# Side-chain replacements in an antibody Fv modelled against a helix-turn-helix protein

The target is a helix-turn-helix domain protein from Acidobacteriaceae.

Target sequence: MNLSSVGIPSNTNGQDASVNQSYSLPRDISSRFGRRLRELRQSRNLTQLAMAEQFGIDRSFISDVECGRKSISLPTLEVMALGFKLSLSDILRGI

Starting Fv, numbered sequentially along each chain: VH: QVQLQQPGTELVNPGASLKMSCKTSGYSVYYLIIHWVKQTPGQGLEWIGAIQAIADYTSYSQKFKGKATLTTDTSSSTAYMQLSSLTSEDSAVYYCARQRSEFLAYWGQGTSVTVSS VL: QIVLTQSPSSLAVSVGEKVTLSCKSSQSLLNEEAQLNLLAWYQQKSGRSPKLLLHWASTRESGVPDRFTGSGSGTDFTLTISSVKAEDLAVYYCQQRLEDPSTFGGGTKLEIK

Predicted complex (target, then binder):
Amino acid sequence: MNLSSVGIPSNTNGQDASVNQSYSLPRDISSRFGRRLRELRQSRNLTQLAMAEQFGIDRSFISDVECGRKSISLPTLEVMALGFKLSLSDILRGI
Amino acid sequence: QVQLQQPGTELVNPGASLKMSCKTSGYSVYYLIIHWVKQTPGQGLEWIGAIQAIADYTSYSQKFKGKATLTTDTSSSTAYMQLSSLTSEDSAVYYCARQRSEFLAYWGQGTSVTVSS
Amino acid sequence: QIVLTQSPSSLAVSVGEKVTLSCKSSQSLLNEEAQLNLLAWYQQKSGRSPKLLLHWASTRESGVPDRFTGSGSGTDFTLTISSVKAEDLAVYYCQQRLEDPSTFGGGTKLEIK
């Protein structure tokens, strides 16, 4: 079974090079976390406004993080993990 | 009892920088969302920006990018705004305010800045 | 950015009269997800800091008399003072926080005859 389909670039000889003078870069980590955050919030039926109220984090910041426009610090990630009642590893799952 | 304490007046020279304080009491500035608002004497209110230290987050009105810099010092529980390259256009009252329920529920008494000339 | 236009710019009324103040937004202030209008009203008396009167267009802050009511949705908002008192002499501002940069209206000056 060919594992190259999991999105990890492989360093292969010339037969793979023709796919890809435009080598795909991994999706931006901020965008991937933003999607994870939105999924977590929506799975709990929280609006961005409700999350801002409950977690004490600015609503515009939540929107920017979900859209990948802003990165998140470890202290802020911990606040979000506590608000979701998740471990740090769980909040980052699948990224 | 949430209080935001600002110095009352500042007289400054053109071209200088001014760093004004907003000391919070009752709650650490680290958790608060602090906004800054300019009011020209006898005129309306103009939003400058906001800061939340725990989120490592700042936001500025485009007009004030490069003019205003927002910071905090958690150890003194104080938010700061620095205005650079002051001109007479910067003469105004400057408020800090704490956000609650999306809006500015608590206001400092304001710092009246006069840029001489 | 979102422009808020307040009208009238000033007015004078007698104690006991009903007053309506307008705030019109260049775009809807309704947060569709939360079904709340992200507009607030402030009162500022001469020499004082602004005081938050209402948030989310119509929710009164604690201690605000019930003669102050907010109404409207989307782009058109109204602050109503049902029976004006002498202490209501102030400038009244609206503010939006639907999006950054937050913006204020130009204010309405209320004078008491």

All structures and binding effects described here are computed, and none has been measured.

## 1. Heavy-chain I33F + A55P

In the starting design, which is the initial reference, heavy-chain Ile33 rests against target Asp58, and Ala55 against target Phe61. With I33F + A55P, predicted binding deteriorates sharply. Phe33 still meets Asp58 and Pro55 reaches target Ile57, Phe61 and Thr76, but hydrogen bonds from heavy-chain Gln52 and Ile54 are lost. Proline may distort CDR-H2, although neither replacement is isolated.

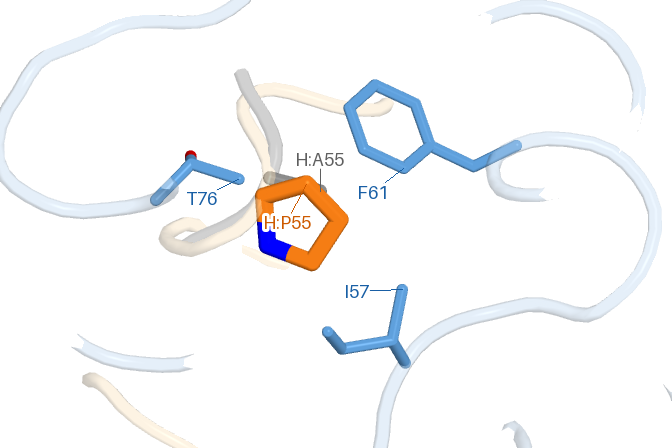
Heavy-chain A55P beside target Ile57, Phe61 and Thr76, with the old side chain gray, the new one orange and target residues blue. In every panel, a dashed line is a polar contact in that particular model; the text counts only contacts that most of the models share.

## 2. Light-chain L98Y

Light-chain Leu98 hydrogen-bonds to target Arg59 through its backbone. The L98Y variant's predicted engagement remains steady, and the reference stands. Tyr98 only grazes Arg59, suggesting that this bond is dispensable.

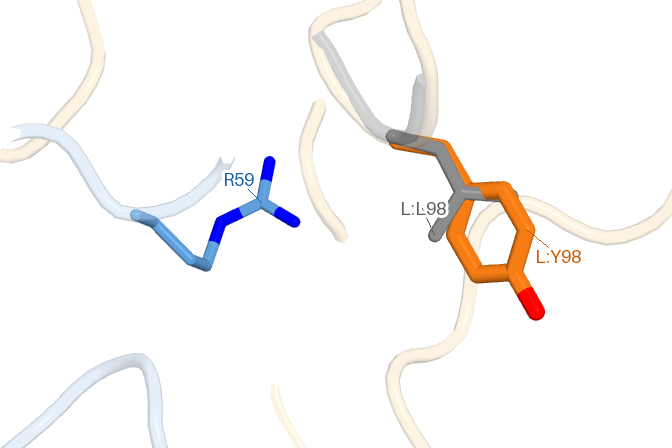
Light-chain L98Y beside target Arg59.

## 3. Heavy-chain Y57L + T58I

Heavy-chain Tyr57 lies against target Asp58, Phe61 and Lys70, while heavy-chain Thr58 brushes Lys70. Predicted affinity for Y57L + T58I falls far below the reference. Leu57 merely skims Asp58, and Ile58 makes no lasting contact. Losing the broad aromatic ring is a plausible cause, though Ile58 may contribute.

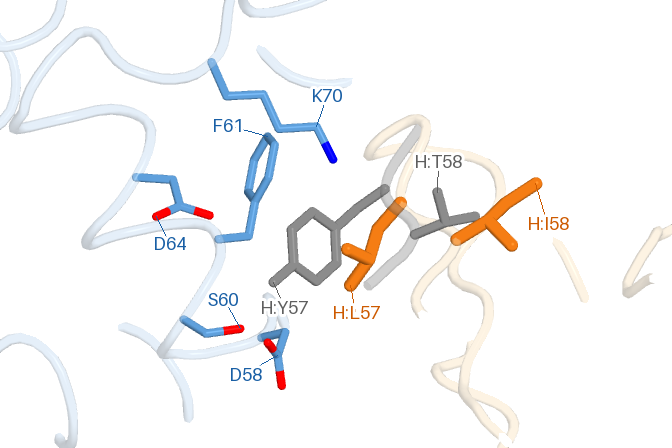
Heavy-chain Y57L + T58I beside target Asp58, Phe61 and Lys70.

## 4. Heavy-chain I33H

This step replaces heavy-chain Ile33, which sits against target Asp58. When I33H is modelled, the complex is essentially unaffected, and isoleucine stays. His33 keeps the contact and adds a hydrogen bond to Asp58, which perhaps only repays the cost of shielding polar groups from water.

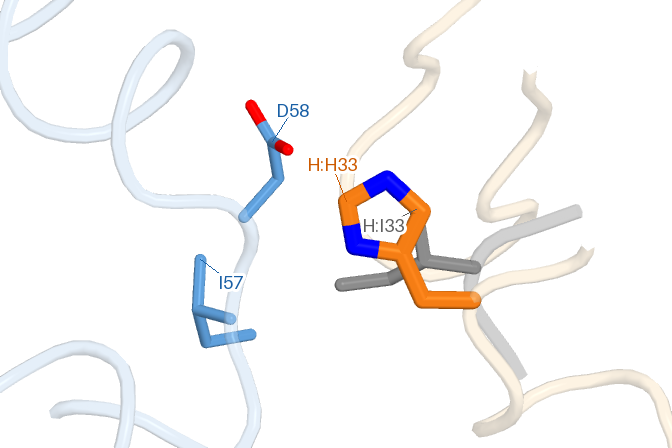
Heavy-chain I33H beside target Ile57 and Asp58.

## 5. Heavy-chain E102I

Heavy-chain Glu102, in CDR-H3, touches target Leu49 and forms a salt bridge with target Arg59. E102I takes predicted binding far down against the reference. No reliable binding geometry emerges, so new contacts cannot be assigned. The position may need a polar tip, which isoleucine lacks.

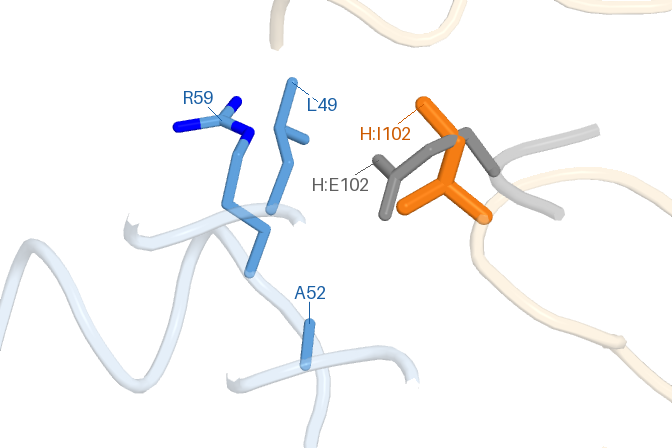
Heavy-chain E102I beside target Leu49, Ala52 and Arg59.

## 6. Heavy-chain I33K + I54L

Heavy-chain Ile33 contacts target Asp58, while Ile54 touches target Val79 and bonds through its backbone to target Thr76. With I33K + I54L, predicted binding deteriorates. Lys33 lies along target Ile57 and Asp58 without forming a salt bridge, and Leu54 keeps Val79 but loses the Thr76 bond. Light-chain Leu36 also leaves target Leu49. Either replacement could be responsible.

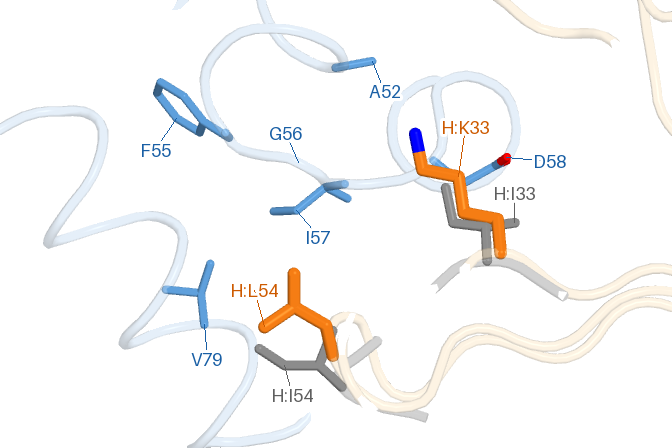
Heavy-chain I33K + I54L beside target Ile57, Asp58 and Val79.

## 7. Light-chain L38K

Light-chain Leu38 is among the CDR-L1 residues surrounding target Leu49. The L38K variant's predicted engagement fades severely, and its placement becomes uncertain. Lysine probably suits this spot poorly because it brings a positive charge into a nonpolar contact near target Arg59.

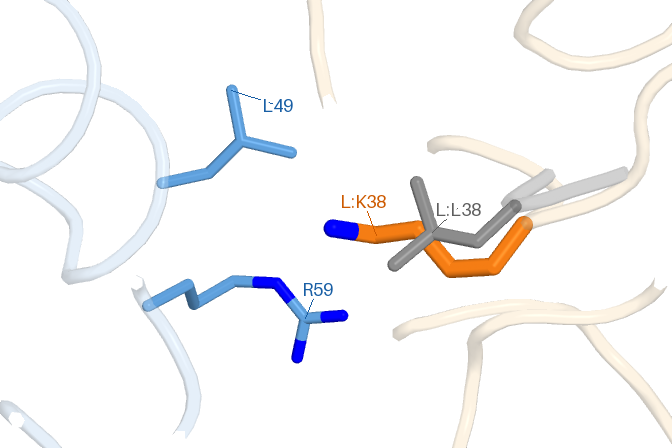
Light-chain L38K laid onto the earlier design's pose, beside target Leu49 and Arg59.

## 8. Light-chain E33R + W56F

Light-chain Glu33 forms a salt bridge with target Arg41, touches target Thr47 and hydrogen-bonds to the backbone of target Gln48. Light-chain Trp56 brushes target Leu49. Predicted affinity for E33R + W56F shows a steep decline from the reference, with no dependable docking arrangement. Charge reversal opposite Arg41 is the likelier cause, but W56F is not tested separately.

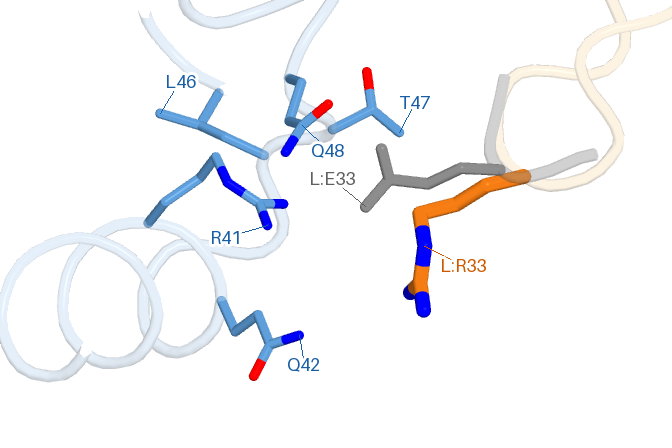
Light-chain E33R beside target Arg41, Thr47 and Gln48.

## 9. Heavy-chain Q52Y + light-chain L98Y

Heavy-chain Gln52 hydrogen-bonds to the backbone of target Gly56 and Asp58, and the backbone of light-chain Leu98 bonds to target Arg59. When Q52Y + L98Y is modelled, the complex is strongly destabilized. The Fv shifts, Tyr52 meets target Ile57 and Asp58 without those bonds, and heavy-chain Tyr57 leaves Asp58. Tyr98 again just skims Arg59. Since L98Y alone is neutral, Q52Y is probably responsible, its ring unable to substitute for the amide.

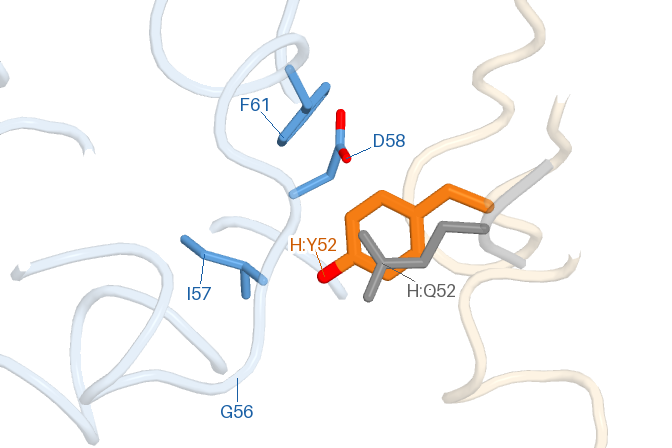
Heavy-chain Q52Y beside target Gly56, Ile57, Asp58 and Phe61.

## 10. Heavy-chain Q99I + light-chain E33Y

Heavy-chain Gln99 lightly touches target Asp58, while light-chain Glu33 engages target Arg41, Thr47 and Gln48. Q99I + E33Y leaves predicted binding far below the reference, and the model cannot place the Fv with confidence. Together with step 8, this suggests that the light-chain carboxylate matters, although both steps carry a second replacement.

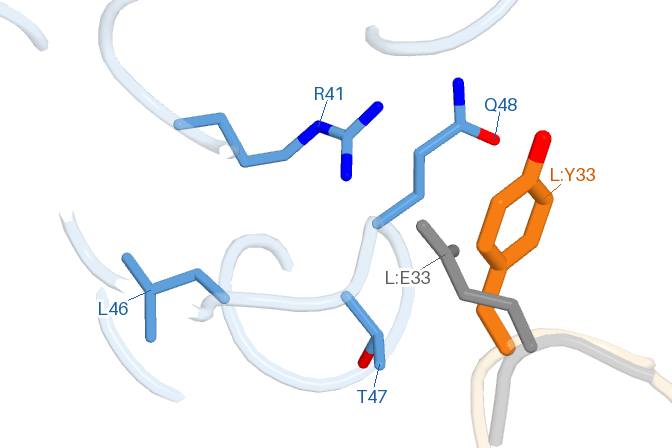
Light-chain E33Y laid onto the earlier design's pose, beside target Arg41, Thr47 and Gln48.

## 11. Heavy-chain E102Q + light-chain N31D

Heavy-chain Glu102 contacts target Leu49 and pairs with target Arg59, which light-chain Asn31 only brushes. With E102Q + N31D, predicted binding improves, and this variant becomes the reference.

Gln102 gives up the salt bridge but keeps Leu49 and hydrogen-bonds to target Glu53 and the Arg59 backbone. Asp31 makes only glancing contacts with Leu49 and Arg59. Elsewhere, heavy-chain Ile33, Ala55 and Asp56 gain contacts with target Ile57, Thr76 and Ser73, respectively, while Gln52 loses its bond to target Asp58. An amide can donate hydrogen bonds, unlike glutamate or isoleucine, and may therefore suit Glu53. Asp31 could also help by adding negative charge near Arg59, so the credit cannot be divided.

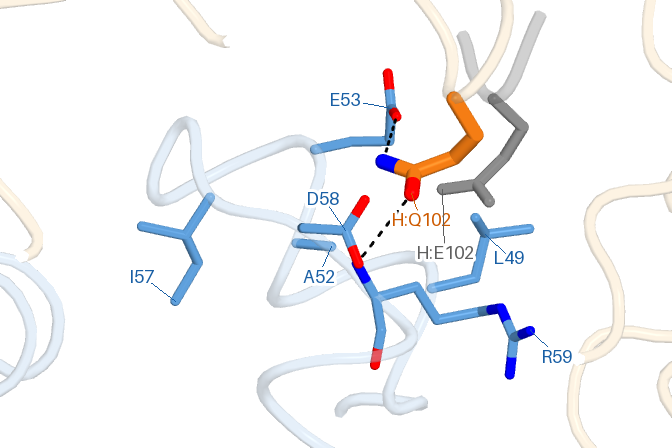
Heavy-chain E102Q beside target Leu49, Glu53 and Arg59.

## 12. Heavy-chain S101G

Heavy-chain Ser101 sits at the edge of contact with target Glu53. The S101G variant's predicted engagement fades, so serine is retained. Gly101 remains marginally in touch with Glu53, but light-chain Leu38 loses contact with target Arg59. Glycine may loosen CDR-H3 and disturb its neighbours.

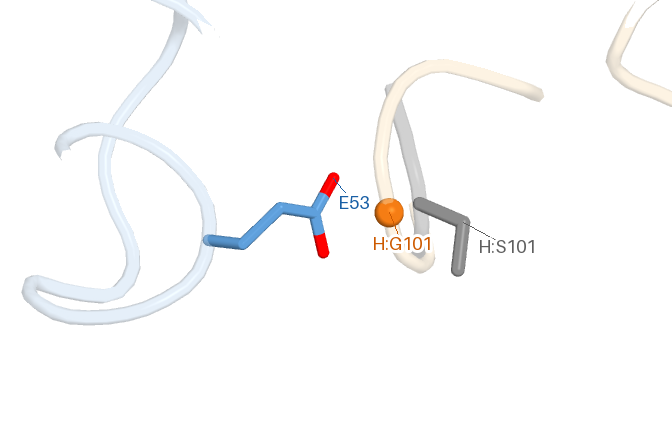
Heavy-chain S101G beside target Glu53.

## 13. Light-chain L36K

Light-chain Leu36 rests against target Leu49. Predicted affinity for L36K is an improvement over the reference, and the replacement is carried forward. Lys36 keeps the contact, presumably through its methylene groups, while heavy-chain Asp56 stops leaning against target Ser73. No new bond appears, so the contacts leave the gain unexplained.

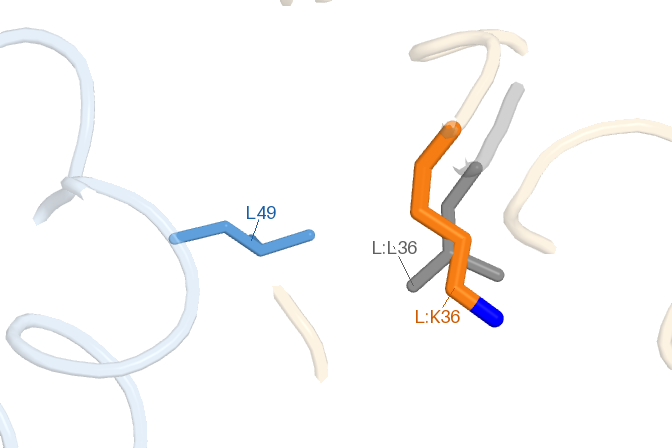
Light-chain L36K beside target Leu49.

## 14. Heavy-chain I33K

Heavy-chain Ile33 now touches both target Ile57 and Asp58. When I33K is modelled alone, the complex is greatly destabilized and has no trustworthy arrangement. Despite the nearby acid, a long, charged side chain appears to fit worse than isoleucine or histidine. Lys33 may therefore also have contributed to the decline in step 6.

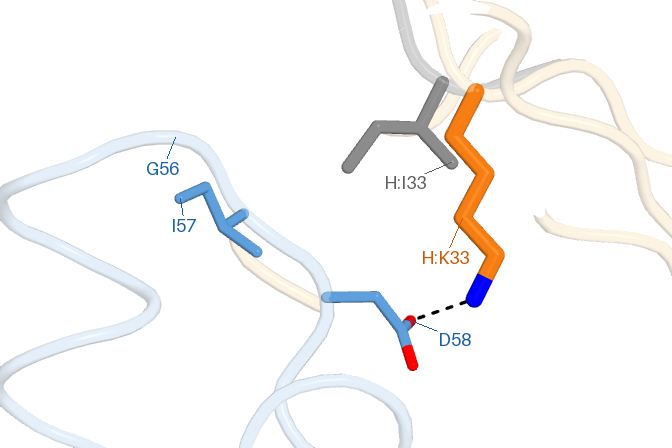
Heavy-chain I33K beside target Gly56, Ile57 and Asp58.

## 15. Heavy-chain I54V

In the current reference, heavy-chain Ile54 only grazes target Pro75 and Val79. I54V moves predicted binding up, and the variant becomes the reference. Val54 makes the same faint contacts, which do not account for the gain. A smaller side chain that remains β-branched may simply fit more easily.

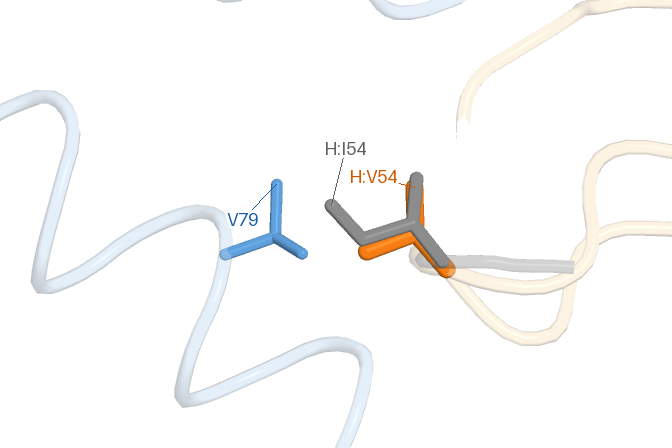
Heavy-chain I54V beside target Val79.

## 16. Heavy-chain S59Q + light-chain D31Y

Heavy-chain Ser59 brushes target Lys70, and light-chain Asp31 lightly touches target Leu49 and Arg59. With S59Q + D31Y, predicted binding deteriorates sharply, and neither replacement is kept. Gln59 finds no stable partner. Tyr31 lies against Leu49 and bonds to its backbone, and heavy-chain Ser101 gains a bond to target Glu53. However, heavy-chain Gln99 loses its bond to target Asp58, and Gln102 loses its hold on Arg59. The tyrosine may displace these central contacts, though its effect is not isolated.

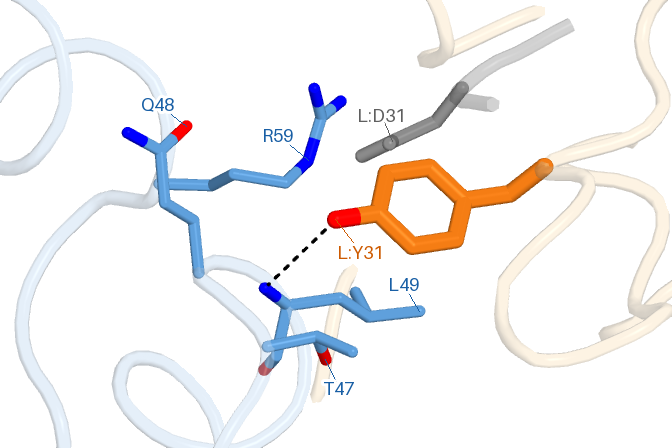
Light-chain D31Y beside target Thr47, Gln48, Leu49 and Arg59.

## The resulting design

The best design is the reference from step 15, carrying heavy-chain I54V + E102Q and light-chain N31D + L36K. Its interface is modelled with confidence, and its predicted binding is far better than that of the starting Fv.

Final sequences: VH: QVQLQQPGTELVNPGASLKMSCKTSGYSVYYLIIHWVKQTPGQGLEWIGAIQAVADYTSYSQKFKGKATLTTDTSSSTAYMQLSSLTSEDSAVYYCARQRSQFLAYWGQGTSVTVSS VL: QIVLTQSPSSLAVSVGEKVTLSCKSSQSLLDEEAQKNLLAWYQQKSGRSPKLLLHWASTRESGVPDRFTGSGSGTDFTLTISSVKAEDLAVYYCQQRLEDPSTFGGGTKLEIK

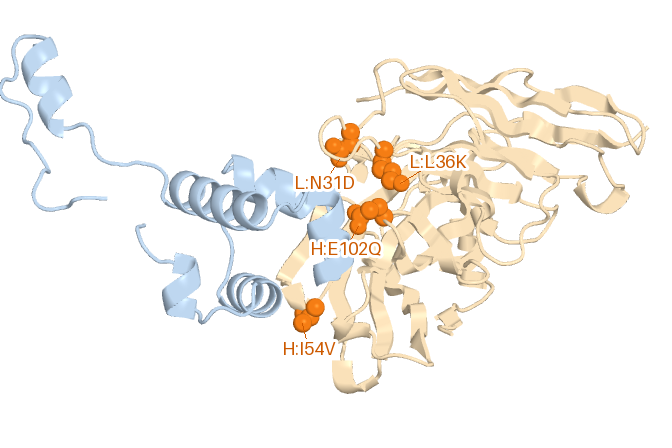
The final complex, with the target pale blue, the binder pale orange and side chains that differ from the start as orange spheres.

## What the target asks of a binder

Around the target's Gly56–Asp58 loop, the predictions favor heavy-chain Gln52 for backbone hydrogen bonding, isoleucine or histidine at heavy-chain 33, and the ring of heavy-chain Tyr57 spanning Asp58 and Phe61. Heavy-chain Gln99 and light-chain Arg97 supply a hydrogen bond and a salt bridge to Asp58, although neither is tested alone.

Near target Leu49, Glu53 and Arg59, they favor a polar side chain at heavy-chain 102, with glutamine plus light-chain Asp31 the best combination tried. In the light chain, leucine is preferred at 38 and lysine at 36, and Glu33 appears to anchor target Arg41. At the margins, valine suits heavy-chain 54, while light-chain 98 tolerates tyrosine.

The predictions disfavor lysine at heavy-chain 33 or light-chain 38, isoleucine at heavy-chain 102, glycine at heavy-chain 101 and probably tyrosine at heavy-chain 52. Paired replacements also argue, less firmly, against proline at heavy-chain 55, tyrosine at light-chain 31 and removal of light-chain Glu33 or heavy-chain Tyr57.